# Mutating a minibinder against a bacterial methyltransferase domain protein

The target is a bacterial methyltransferase type 11 domain-containing protein, possibly just one domain of it. The site is a stretch of helices and loops near the end of the sequence, mixing hydrophobic and charged side chains.

Target sequence: MDRYYIEKFLSQNRFYIKSEVLEIADSHYSKQFALNNDVNFNVLHFTDNNKQATIVGDLTDITTLPQERIDCFICTQTYNFIYNVQDAIKGSHYLLKKNGTLLATVAGISPISHYDMSRWGDYWRFTSASVKELFGTVFGYDNVQVCVYGNVLAATALLRGLALEDIPDTTLLDDHDNNYQVILGVVALKK

Starting 89-residue minibinder: GRKFEVYEFAELNFDDDGSTLMRVLVAKDNDGKIYVFVGKVDGSLDPEEEYTKEATHTVDYDNNEVTVTVKRTKKSTGESKTETVTLKV

All structures and binding effects described here come from computer prediction, not from experiments.

## Leu25Val

Problem: What does Leu25Val, on the binder's second strand, do?

Solution: It is expected to reduce affinity. Leucine rests against target Thr156, Ala157 and Leu162, while the shorter valine reaches only Leu162, probably leaving the helix less well covered.

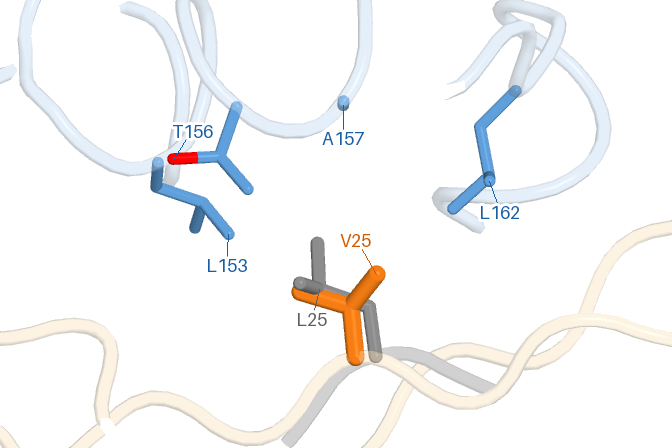
Leu25Val, with the old side chain gray, the new one orange, and target Leu153, Thr156, Ala157 and Leu162 blue. The close-ups each come from a single predicted structure, whose polar contacts are dashed; only those that persist from model to model count as bonds in the text.

## Phe4Leu

Problem: How does Phe4Leu fare on the first strand?

Solution: Predicted affinity falls. The ring spans target Asn151, Leu153 and Leu172, but leucine keeps only Leu153. Binder Arg2 and Val6 also lose contacts, suggesting that the ring helps seat its neighbours.

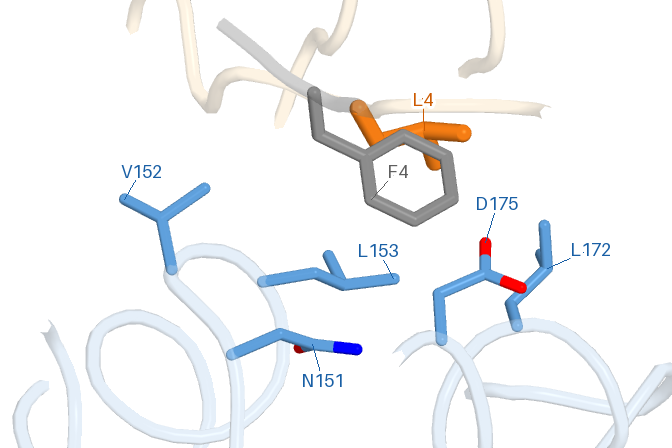
Phe4Leu beside target Asn151, Leu153 and Leu172.

## Arg23Lys and Ala27Gly

Problem: What happens with Arg23Lys and Ala27Gly, both on the second strand?

Solution: The pair is expected to reduce affinity. Lysine keeps the hydrogen bond to target Arg160's backbone but shifts its packing to Leu162, and glycine gives up a faint contact with target Leu153. Binder Arg2 loses hydrogen bonds too. Either mutation could be responsible.

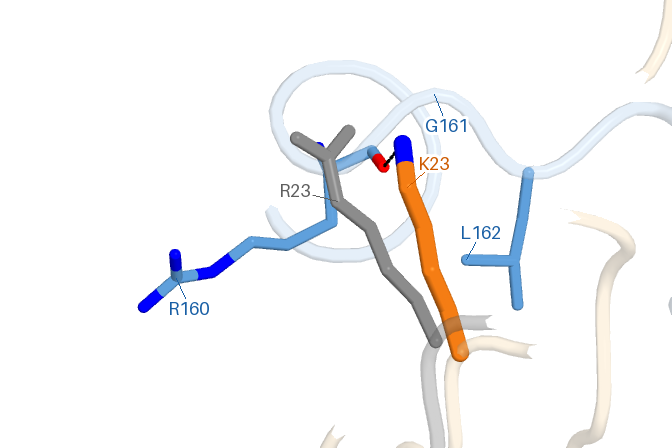
Arg23Lys with target Arg160, Gly161 and Leu162.

## Val6Gln and Gly39Asn

Problem: What comes of Val6Gln on the first strand with Gly39Asn on the third?

Solution: Weaker binding is predicted. Polar glutamine loses valine's packing against target Val152 and Thr156, while asparagine, like glycine, only grazes target Leu162 and Asp166. Binder Tyr7 gains contacts, but Arg2 and Arg23 lose hydrogen bonds.

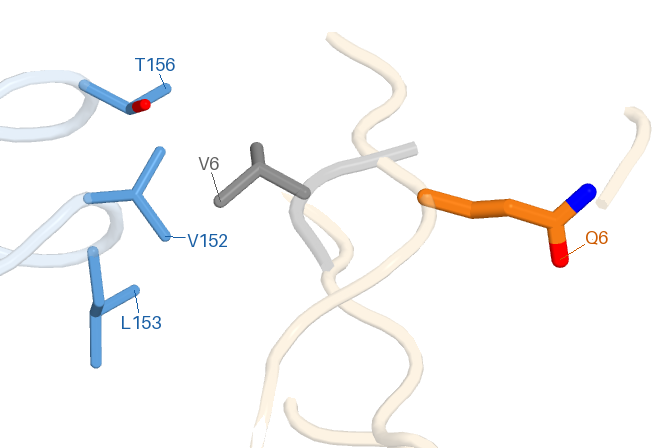
Val6Gln near target Val152, Leu153 and Thr156.

## Arg2Tyr and Lys53Asn

Problem: What if Arg2Tyr, in a loop, joins Lys53Asn on the fourth strand?

Solution: This candidate is expected to reduce affinity. Arginine hydrogen-bonds to target Thr171, lies against Leu172 and forms a salt bridge with Asp175; tyrosine retains only a backbone hydrogen bond to Asp175. Asparagine drops lysine's salt bridge to target Asp166, so both acidic residues lose positive partners.

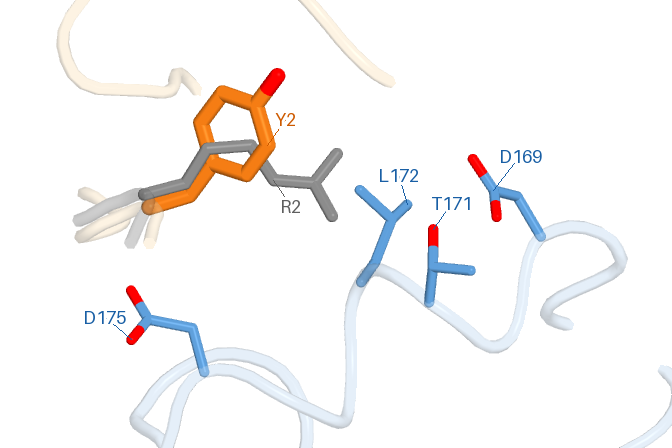
Arg2Tyr with target Thr171, Leu172 and Asp175.

## Phe4Tyr and Arg23Ala

Problem: How does the design respond to Phe4Tyr with Arg23Ala?

Solution: Modelled affinity declines. Tyrosine holds target Leu153 and Leu172 but not Asn151, and alanine loses arginine's hold on target Arg160. Binder Val6 also leaves the target helix. The starting sequence remains the best design so far.

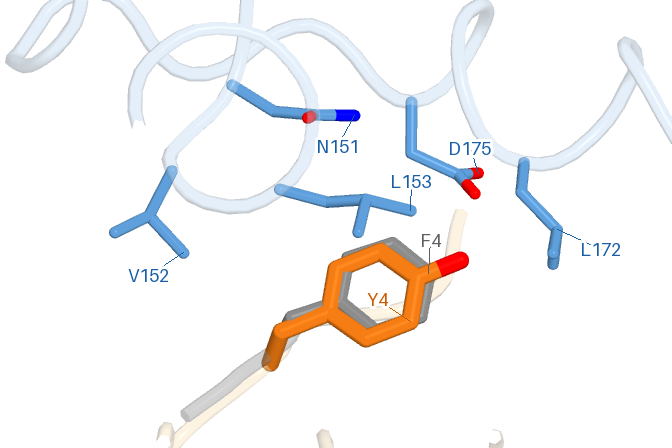
Phe4Tyr among target Asn151, Leu153 and Leu172.

## Phe9Leu and Phe37Val

Problem: What follows from Phe9Leu in a loop and Phe37Val on the third strand?

Solution: Together they are expected to enhance affinity, and both carry forward. Leucine meets target Thr156 and Arg160, where phenylalanine had no stable contact. Valine keeps target Ile167 and trades Leu153 and Leu172 for Leu162 and Asp166, while binder Ala27 settles against target Leu153. Smaller side chains may let the sheet fit more closely, though neither mutation can be credited alone.

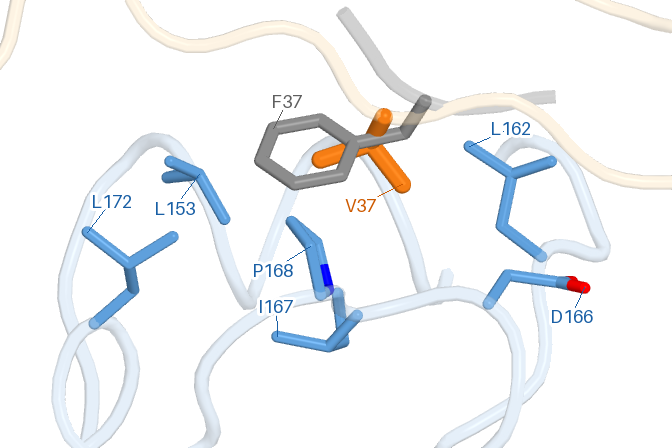
Phe37Val with target Leu153, Leu162, Asp166, Ile167 and Leu172.

## Arg2Gln and Arg23Tyr

Problem: On this new background, what do Arg2Gln and Arg23Tyr do?

Solution: They are expected to reduce affinity sharply. Neutral glutamine touches target Asp175 but loses the salt bridge and hydrogen bonds. Tyrosine still contacts and hydrogen-bonds to target Arg160, though no longer to its backbone.

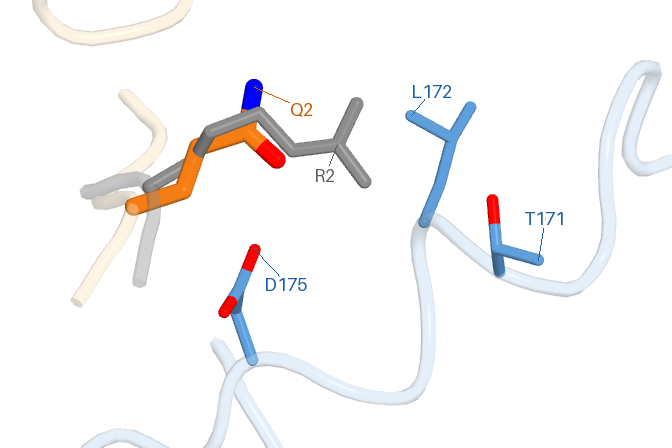
Arg2Gln beside target Thr171, Leu172 and Asp175.

## Arg2Ala and Val6Pro

Problem: Where do Arg2Ala and Val6Pro lead?

Solution: A large drop in affinity is predicted. No reliable bound arrangement emerges, so contacts cannot explain it. In general, alanine cannot supply arginine's charge, and proline tends to disrupt strands.

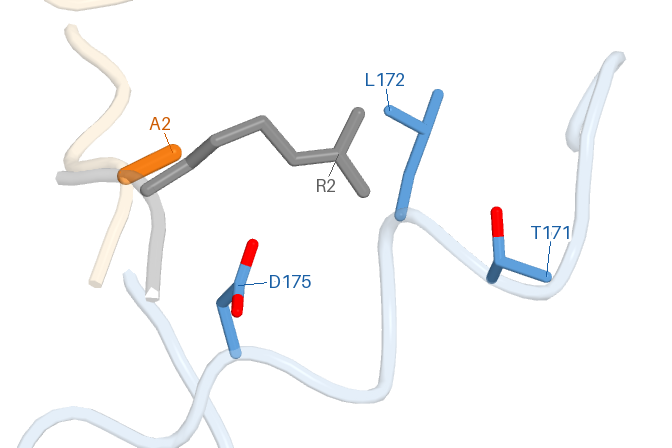
Arg2Ala with target Thr171, Leu172 and Asp175.

## Arg23Ala and Gly39Ala

Problem: What is the effect of combining Arg23Ala and Gly39Ala?

Solution: The combination is expected to reduce affinity greatly. Ala23 only brushes target Arg160, losing the hydrogen bond, while Ala39 presses against target Leu162 and Asp166. Binder Leu25 loses target Ala157 and Leu162.

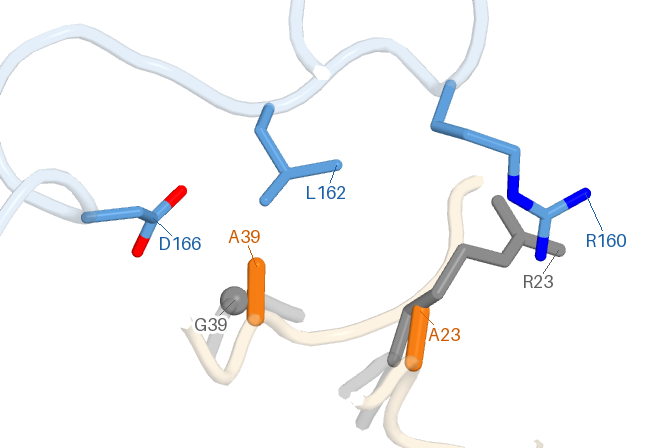
Arg23Ala and Gly39Ala near target Arg160, Leu162 and Asp166.

## Gly39Ala

Problem: What does Gly39Ala do alone?

Solution: Binding is predicted to be far weaker. The added methyl group contacts target Leu162 and Asp166, which glycine scarcely reaches, but binder Arg2, Phe4 and Leu9 each lose an interaction. Binder Val6 and Leu25 pick up target Leu153, suggesting that even a little bulk here shifts the whole interface.

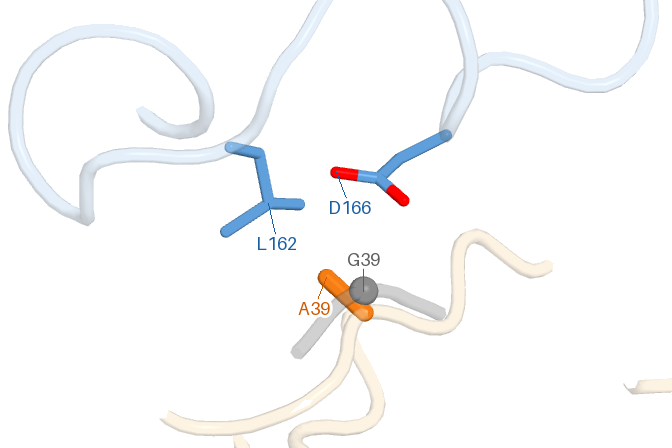
Gly39Ala beside target Leu162 and Asp166.

## Arg2Leu

Problem: How does the hydrophobic swap Arg2Leu turn out?

Solution: It is expected to reduce affinity substantially. Leucine touches target Asp175, but its side chain can neither pair with that charge nor hydrogen-bond to Thr171. This single mutation points to arginine's polar contacts as an anchor.

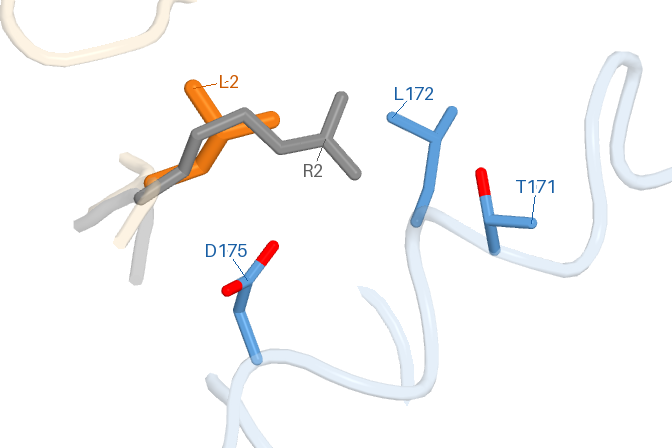
Arg2Leu with target Thr171, Leu172 and Asp175.

## Phe4Thr

Problem: What changes with Phe4Thr?

Solution: Computed affinity goes down. The ring here covers target Asn151, Leu153, Leu172 and Asp175, whereas threonine merely skims Val152, Leu172 and Asp175. It is probably too small for this broad patch.

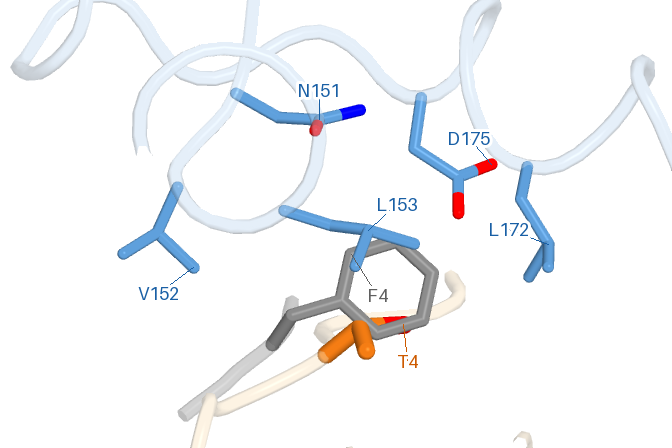
Phe4Thr among target Asn151, Val152, Leu153, Leu172 and Asp175.

## Leu9Ala

Problem: What results from Leu9Ala?

Solution: This mutation is expected to enhance affinity and gives the new best design so far. Alanine gives up leucine's contacts with target Thr156 and Arg160, but binder Glu8 now forms a salt bridge with that arginine. Target Leu153 gains binder Val6 and loses Phe4. The smaller side chain may make room for the charge pair.

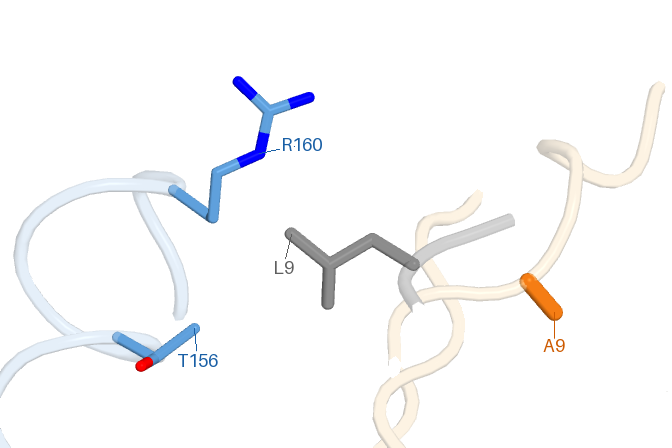
Leu9Ala near target Thr156 and Arg160.

## Arg2His and Gly43Leu

Problem: How do the loop mutations Arg2His and Gly43Leu perform?

Solution: They are expected to reduce affinity steeply. Histidine keeps packing and a backbone hydrogen bond with target Asp175 but loses the salt bridge and the contacts with Thr171 and Leu172. Leucine loses glycine's slight touch on target Gly161. Neither mutation is kept.

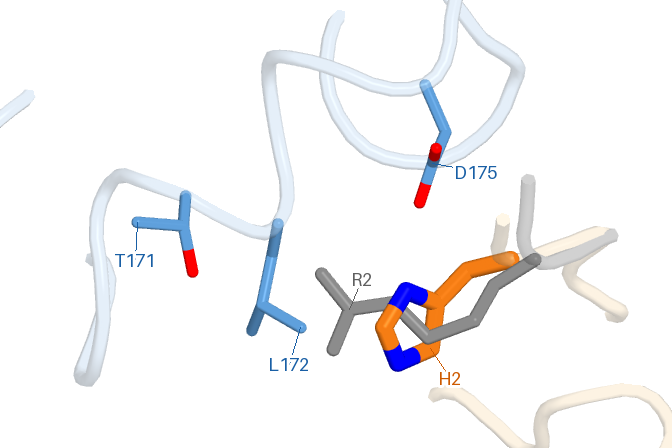
Arg2His beside target Thr171, Leu172 and Asp175.

## The final design

The best design overall carries Phe9Ala and Phe37Val, and is predicted to bind far better than the start, with a confidently modelled interface.

Final sequence: GRKFEVYEAAELNFDDDGSTLMRVLVAKDNDGKIYVVVGKVDGSLDPEEEYTKEATHTVDYDNNEVTVTVKRTKKSTGESKTETVTLKV

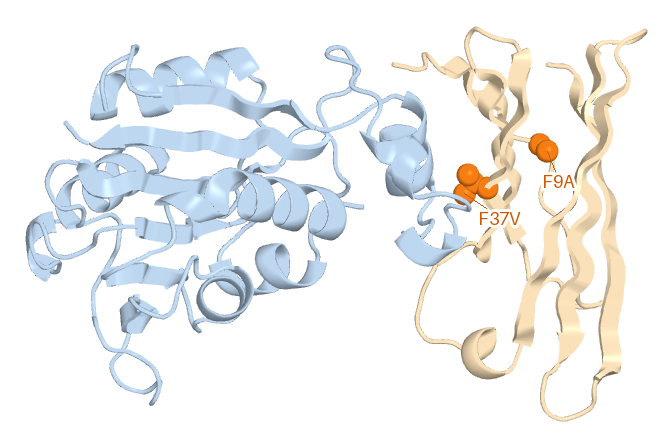
The final complex, with the target pale blue, the binder pale orange, and the Phe9Ala and Phe37Val side chains as orange spheres.

## What this target wants

The predictions favor a hydrophobic sheet face flanked by charges. Binder Phe4 and Tyr35 lay aromatic rings on target Leu172, while the aliphatic Val6, Leu25 and Ala27 cover the target helix and Leu162. Valine at binder position 37 meets target Ile167, though its benefit is never isolated.

Among the charges, binder Arg2 appears central, engaging target Thr171 and Asp175: every candidate replacing it has lower predicted affinity. Binder Lys53 pairs with target Asp166, and binder Glu8 and Arg23 hold target Arg160 by its side chain and backbone, respectively.

The predictions also favor keeping binder positions 9 and 39 small, with alanine and glycine. They argue against removing the arginines, shortening Phe4 or Leu25, and adding bulk at position 39, even when that bulk makes new contacts.